# Side-chain swaps in an antibody Fv against a CARD domain-containing protein

A lone cysteine sat among the charged residues of a helix at the site studied here, on a CARD domain-containing protein from *Ignisphaera aggregans*. Nothing was measured experimentally, and all structures and binding effects were computational predictions.

Target sequence: MVKRKRDRLSILFDILKALSEEPQNPTKLAVLVNMPYDRLKKILDELVEKGLLQYEEQGRVRIYSLSKDGCKVYEELRRVRKVLQDYGLLD

Starting Fv: VH: EVQLVESGGGLVQPGGSLRLSCAASGFTFDDEFMVWVRQAPGKGLEWVAFISRFADNTYYADTMKGRFTISRDNSKNTLYLQMNSLRAEDTAVYYCTRDSYPPYTLDVWGQGTLVTVSS VL: DIQMTQSPSSLSASVGDRVTITCSASSSVINIYWYQQKPGKSPKPWIYRTSNLESGVPSRFSGSGSGTDFTLTISSLQPEDFATYYCQHDFIFKYTFGQGTKVEIK

Computed backbone of the complex, before any changes:
């Protein structure tokens, strides 16, 4: 049984959605978005550099959250997904 | 012009509830993040809560968690703060403010509404 | 959470004096914001992103700093500058204010 690969937009949405609910450490976030830790870490580094995510250090662990720009991107994506779901084009 | 007007303050007993409103005008309300900040008499500014443009994200100061709820009705250009289980230390002027990031932060403030929690 | 500590808590100075207010963060921050508040009034945005004056703010005001240490400077204090000044930082949708610096004119 082979799972379909998520495209980049779906991966972005899953990460932003999980972080919109609460800030997360990368280990828990990897579980929430069903992704290997090493792959997720590279994506998180990219999203921080692009200004969509922020983090703070709590001891030896980073806690990631949305930036204000990330919050705006998530809101646009959520609204577009809602429209497509209403047309039956997405689950 | 750009304006925020708070209302709903007043005298309430400890343990009571109040709902504050903030009427927005002169700008596109659903383009902006909204924030509540309070100031106890003779004291400094203290952040209360944040709400994103379409309410997908809300955040609260730790001392208000579980007692206060921020909400907005974009069709009415109105921001709300529901305050429950009020305590004497919640006595303050409550300001509605807009966060116009980027490049600003809290750039438009209302005149405030006074909440007094006293027996 | 990041703490913002202002110094001094209050000061008294003469018209024409140079006044410096400091704001220290408990850990490094990218930008801070300053607000002016006069008695009985709501806060006014004063300086955004550390060093940019809001519209209508006189050029005698300036902001500077980086990392954990930031300043607001009034080059030549005027009677209308009597107010309380707050620094502020926001990170992860948490807004943190300094305790304020009250500036009084002799």
């Amino acid at each position: 049984m082979v799972k379909r690969k998520r495209d980049r937009l779906s991966i972005l949405f899953d990460i932003l959605k999980a972080l919109s609910e609460e800030p997360q450490n990368p280990t828990k976030l990897a579980v929430l978005v069903n992704m290997p830790y090493d792959r997720l870490k590279k994506i998180l580094d990219e999203l921080v550099e692009k200004g969509l995510l922020q983090y703070e250090e709590q001891g030896r662990v980073r806690i990631y959250s949305l930036s204000k720009d990330g919050c705006k991107v998530y809101e646009e994506l959520r609204r577009v997904r809602k429209v497509l779901q209403d047309y039956g084009l997405l689950d | 012009e750009v304006q925020l007007v708070e209302s709903g303050g007043g005298l309430v007993q400890p343990g009571g509830s109040l709902r504050l409103s903030c009427a927005a005008s002169g700008f596109t309300f659903d383009d902006e993040f909204m924030v509540w900040v309070r100031q106890a008499p003779g004291k400094g500014l203290e952040w209360v809560a944040f709400i994103s443009r379409f309410a997908d994200n809300t955040y609260y100061a730790d001392t208000m968690k579980g007692r206060f709820t921020i909400s907005r009705d974009n069709s009415k250009n109105t921001l709300y703060l529901q305050m429950n289980s009020l305590r004497a230390e919640d006595t303050a002027v409550y300001y509605c403010t807009r966060d116009s990031y980027p490049p600003y932060t809290l750039d438009v403030w209302g005149q405030g509404t006074l909440v007094t929690v006293s027996s | 959470d990041i703490q913002m500590t202002q110094s001094p808590s209050s000061l008294s100075a003469s018209v024409g004096d140079r006044v410096t207010i400091t704001c220290s963060a408990s850990s490094s921050v990218i930008n801070i914001y300053w607000y002016q508040q006069k008695p009985g009034k709501s806060p006014k945005p004063w300086i955004y992103r550390t060093s940019n004056l809001e519209s209508g703010v006189p050029s005698r005001f300036s902001g500077s700093g980086s990392g954990t240490d930031f300043t607001l400077t009034i080059s030549s204090l005027q009677p209308e500058d009597f107010a309380t000044y707050y620094c502020q930082h926001d990170f992860i949708f948490k807004y943190t204010f300094g305790q304020g610096t009250k500036v009084e004119i002799k």

Binder residues are marked HC (heavy chain) or LC (light chain), and unmarked residues belong to the target. Numbering runs sequentially along each chain, without an antibody numbering scheme. Each variant was compared with its parent, the best design at that point.

1. HC Arg53→Tyr replaced a CDR-H2 arginine that lay against Lys72, hydrogen-bonded to its backbone, and formed salt bridges with Glu75 and Glu76. The swap yielded a binder predicted to grip far less firmly than the parent. No reliable pose emerged, but a neutral ring probably could not replace a positive charge beside these glutamates.

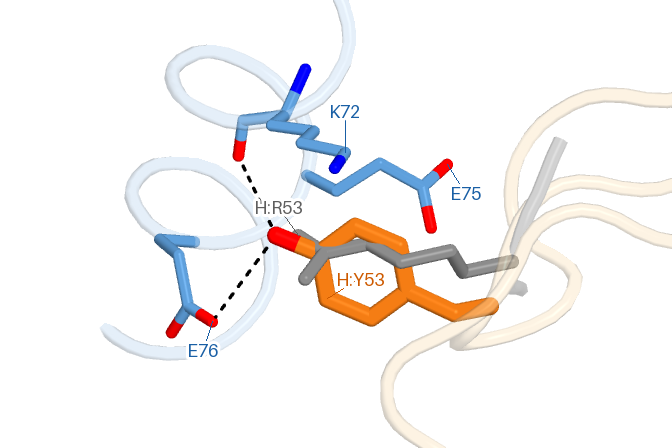
HC Arg53→Tyr beside Lys72, Glu75 and Glu76, with the old side chain gray, the new one orange and target residues blue. Dashes in these pictures mark polar contacts in a single prediction; only those that persist from model to model count as bonds in the text.

2. LC Asp90→Asn + LC Phe93→Gly altered CDR-L3, where the aspartate paired with Lys68 and the ring covered Leu66, Ser67, Lys68 and Cys71. Together they badly hurt predicted binding. The complex could not be modelled with confidence. Losing the charge, the ring or both could have been responsible.

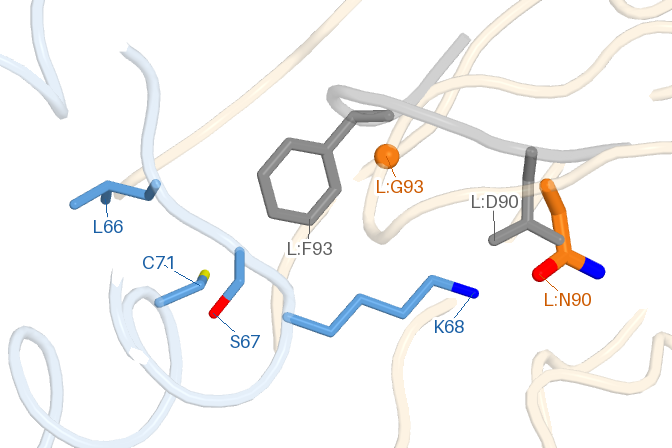
LC Asp90→Asn + LC Phe93→Gly, laid onto the parent's pose, with Leu66, Ser67, Lys68 and Cys71.

3. HC Ala55→Asn + LC Asp90→Trp changed a CDR-H2 alanine that grazed Glu75 and the aspartate paired with Lys68. With these swaps, computed affinity fell steeply. The pose was uncertain. A bulky indole in place of the lysine's charge partner was a plausible cause, though neither swap was tested alone.

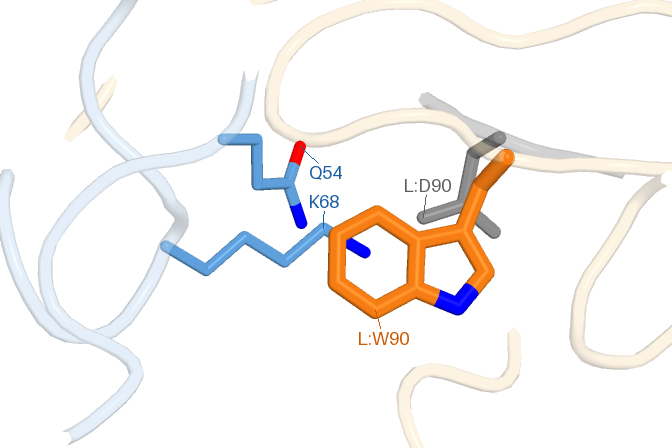
LC Asp90→Trp, laid onto the parent's pose, with Gln54 and Lys68.

4. LC Ile92→Leu reshaped a CDR-L3 side chain resting on Glu56 and Ser65. Binding was expected to be on par with that of the parent, which was retained. Leucine touched Gln54 and Glu56, apparently trading one modest contact with a polar surface for another.

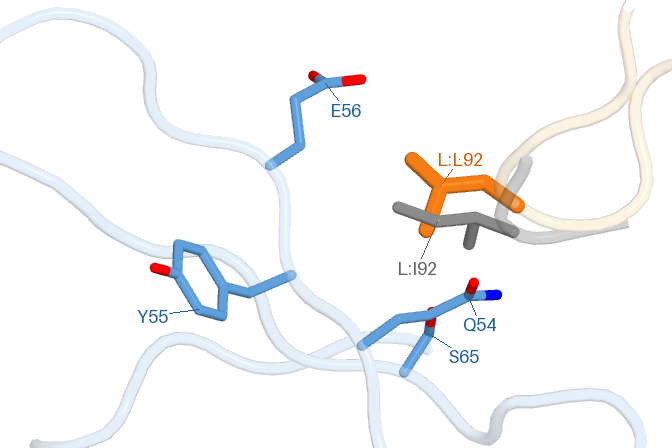
LC Ile92→Leu with Gln54, Tyr55, Glu56 and Ser65.

5. HC Phe54→Tyr + LC Ile92→Asn changed a CDR-H2 ring lying against Glu75 and Arg79, and the isoleucine on Glu56 and Ser65. The resulting binder was predicted to grip more firmly and became the parent. Tyrosine kept the ring's packing and the backbone hydrogen bond to Glu75, while asparagine only brushed Pro23, Gln54 and Ser65. In CDR-H3, HC Tyr104 took over from HC Tyr101 in touching Lys68 and hydrogen-bonding to Asp69. More polar side chains may have suited this surface, but neither swap could be credited alone.

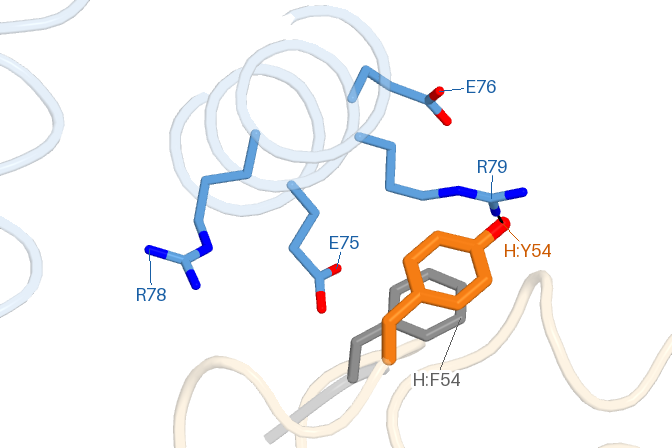
HC Phe54→Tyr with Glu75, Glu76, Arg78 and Arg79.

6. HC Phe33→Trp enlarged the CDR-H1 ring seated on Lys68, Cys71 and Lys72. It severely hurt modelled binding. No dependable pose was found, and the likeliest reading was that this central spot had no room for an indole.

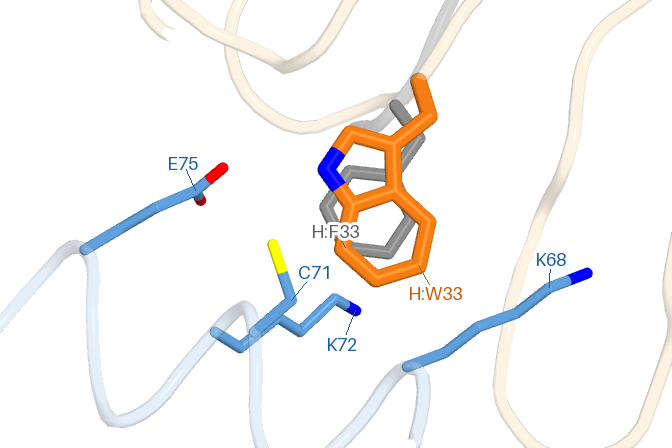
HC Phe33→Trp with Lys68, Cys71, Lys72 and Glu75.

7. LC Phe91→Tyr added a hydroxyl to a CDR-L3 ring lying along the strand residues Gln54, Tyr55 and Glu56. With this swap, predicted affinity rose, and it was carried forward. Tyrosine rested only on Gln54, while HC Tyr101 regained its earlier contacts at the expense of HC Tyr104. The hydroxyl may have suited the polar surroundings, but the contacts did not clearly explain the gain.

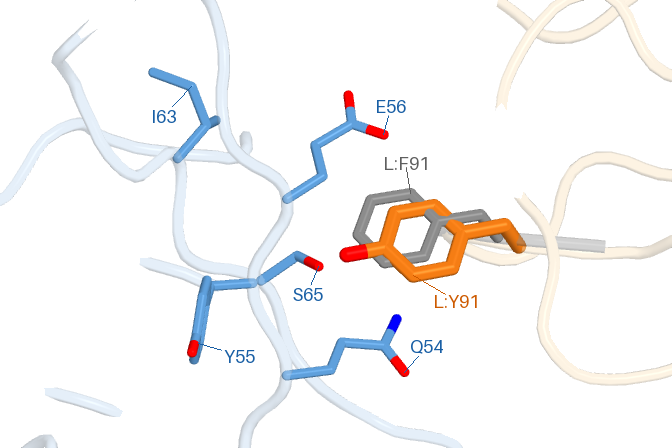
LC Phe91→Tyr with Gln54, Tyr55, Glu56, Ile63 and Ser65.

8. LC Asp90→Glu lengthened the acid paired with Lys68. Binding was expected to be weaker than the parent's. Glutamate kept the salt bridge and pressed against the lysine, and HC Tyr104 displaced HC Tyr101 at Lys68 and Asp69. Charge alone seemed insufficient, perhaps because the extra methylene crowded the lysine.

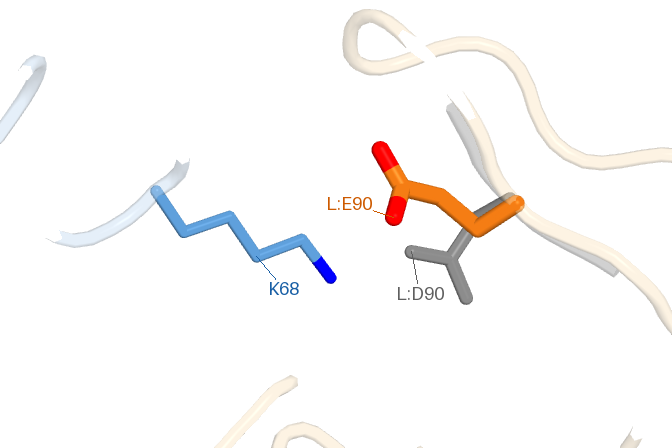
LC Asp90→Glu with Lys68.

9. HC Arg53→Ser + LC Asn92→Phe replaced the arginine spanning Lys72, Glu75 and Glu76, and an asparagine by then hydrogen-bonded to Ser65. The pair yielded a binder modelled as gripping less firmly than the parent. Serine kept only the backbone hydrogen bond to Glu75, and phenylalanine settled against Pro23 and Ser65. The backbones of HC Ala55 and HC Asp56 also bonded to Glu75, but these additions probably could not repay the lost salt bridges.

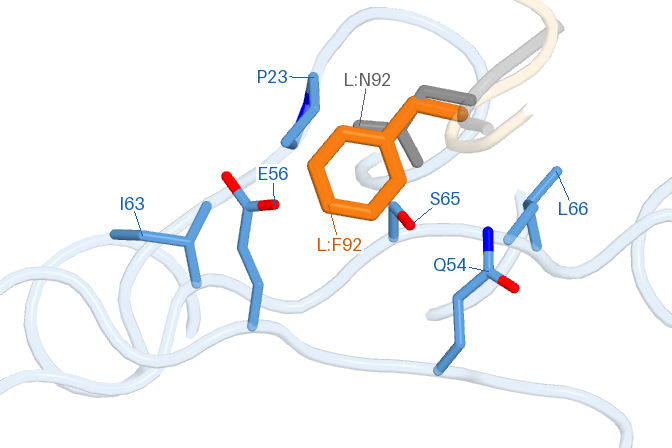
LC Asn92→Phe with Pro23, Gln54, Glu56, Ile63, Ser65 and Leu66.

10. HC Arg53→Ser + LC Tyr91→Arg removed the same arginine from Glu75 and Glu76, along with the ring on Gln54. This combination greatly hurt predicted binding. CDR-H2 behaved as in the previous variant, and the new arginine lay against Glu56 without forming a salt bridge. The deeper loss suggested that LC position 91 preferred an aromatic ring, although that swap was not isolated.

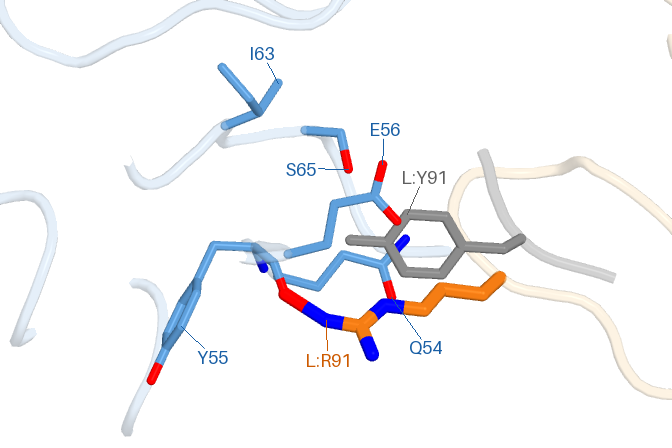
LC Tyr91→Arg with Gln54, Tyr55, Glu56, Ile63 and Ser65.

11. HC Tyr59→Phe removed a CDR-H2 hydroxyl that hydrogen-bonded to the backbone of Ser20. Computed affinity stayed about where it was, and the parent stood. Phenylalanine only skimmed Ser20, so the bond seemed worth little, as is common where water can substitute.

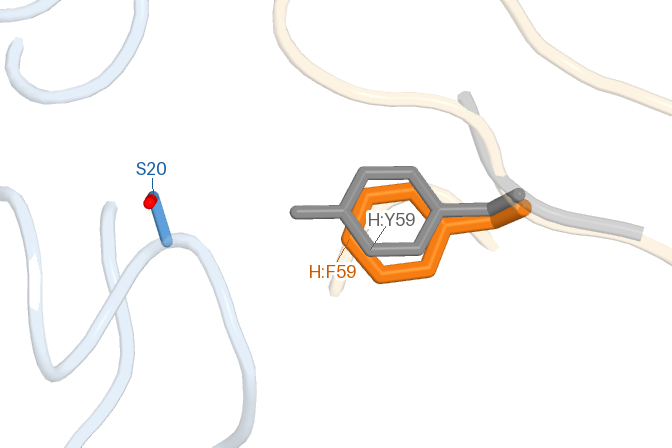
HC Tyr59→Phe with Ser20.

12. HC Asn57→Val replaced a polar CDR-H2 side chain lying against Cys71. Binding was expected to be stronger than the parent's, and this variant became the new parent. Valine reached Tyr74 as well as Cys71, probably giving this hydrophobic patch a better-matched partner. Backbone bonds from HC Ala55 and HC Asp56 to Glu75 also appeared, though they had accompanied weaker variants too.

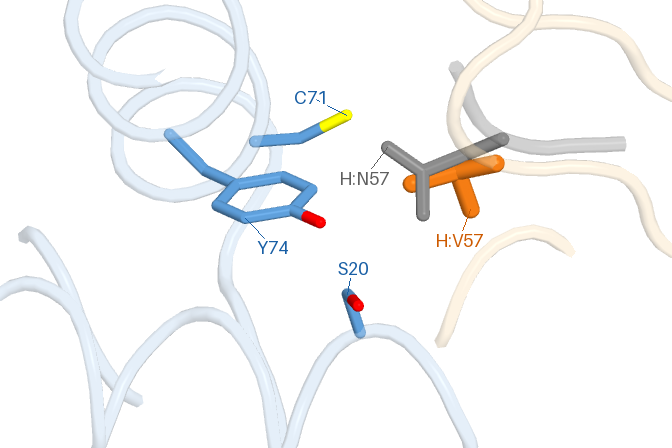
HC Asn57→Val with Ser20, Cys71 and Tyr74.

13. HC Ser52→Gln lengthened a small CDR-H2 residue hydrogen-bonded to Glu75. It yielded a binder predicted to hold the target far less firmly than the parent did. No trustworthy pose remained. Glutamine can also donate hydrogen bonds, so the likely problem was its size, where the loop wrapped closely around Glu75.

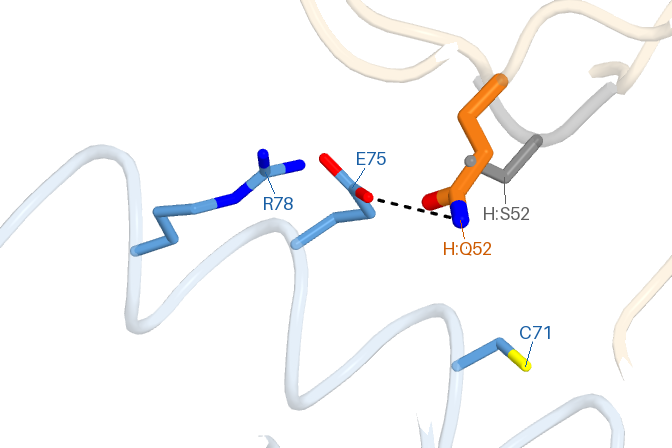
HC Ser52→Gln with Cys71, Glu75 and Arg78.

14. HC Asp56→Asn neutralized a CDR-H2 acid that formed salt bridges with Arg78 and Arg79 but sat near the like-charged Glu75. It made no real difference to modelled binding and was not kept. Asparagine preserved the backbone bond to Glu75 and the packing against Glu75 and Arg78. Lost attraction and relieved repulsion may have roughly cancelled.

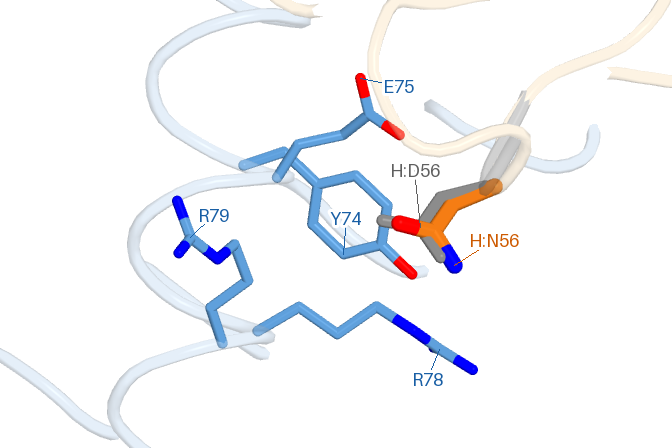
HC Asp56→Asn with Tyr74, Glu75, Arg78 and Arg79.

15. HC Tyr54→Val + HC Tyr101→Ile replaced one ring on Glu75 and Arg79, and another on Lys68 and Asp69. With these swaps, predicted affinity fell sharply. Valine held on to Glu75 but missed Arg79. Isoleucine touched only Lys72, without the backbone hydrogen bond that tyrosine had made there. The branched side chains probably lacked the rings' reach, though their separate costs were unknown.

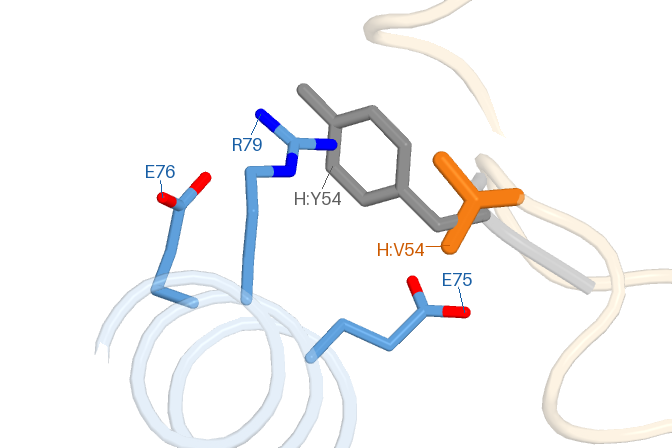
HC Tyr54→Val with Glu75, Glu76 and Arg79.

The best design overall was variant 12, carrying HC Phe54→Tyr + HC Asn57→Val + LC Phe91→Tyr + LC Ile92→Asn. It was predicted to bind far better than the starting Fv, with a confidently modelled interface.

Final Fv: VH: EVQLVESGGGLVQPGGSLRLSCAASGFTFDDEFMVWVRQAPGKGLEWVAFISRYADVTYYADTMKGRFTISRDNSKNTLYLQMNSLRAEDTAVYYCTRDSYPPYTLDVWGQGTLVTVSS VL: DIQMTQSPSSLSASVGDRVTITCSASSSVINIYWYQQKPGKSPKPWIYRTSNLESGVPSRFSGSGSGTDFTLTISSLQPEDFATYYCQHDYNFKYTFGQGTKVEIK

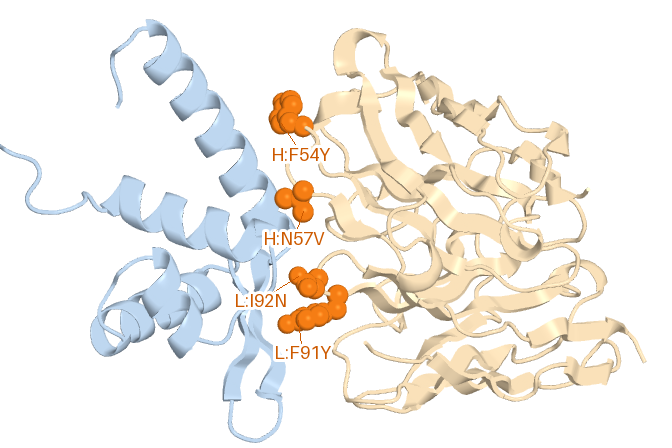
The whole final complex, with the target pale blue, the binder pale orange and the side chains that differ from the start as orange spheres.

The predictions favored a binder that covered Cys71 with well-fitted nonpolar side chains and matched the charges on either side of it. HC Phe33, HC Val57 and LC Phe93 provided that cover. On one side, Lys68 paired with LC Asp90 and the untested HC Asp99, with the ring of HC Tyr101 alongside. On the other, Glu75 was held by the small HC Ser52 and the CDR-H2 backbone, while the positive HC Arg53 engaged both Glu75 and Glu76.

Toward the edges, the models favored tyrosine at LC 91 and, as a pair, tyrosine at HC 54 with asparagine at LC 92. Conservative swaps were tolerated at HC 56, HC 59 and LC 92. The predictions argued against enlarging HC Phe33, HC Ser52 or LC Asp90, and against removing the charge of HC Arg53. On the evidence of combined swaps only, they also disfavored neutralizing LC Asp90 or giving up the interface's aromatic rings.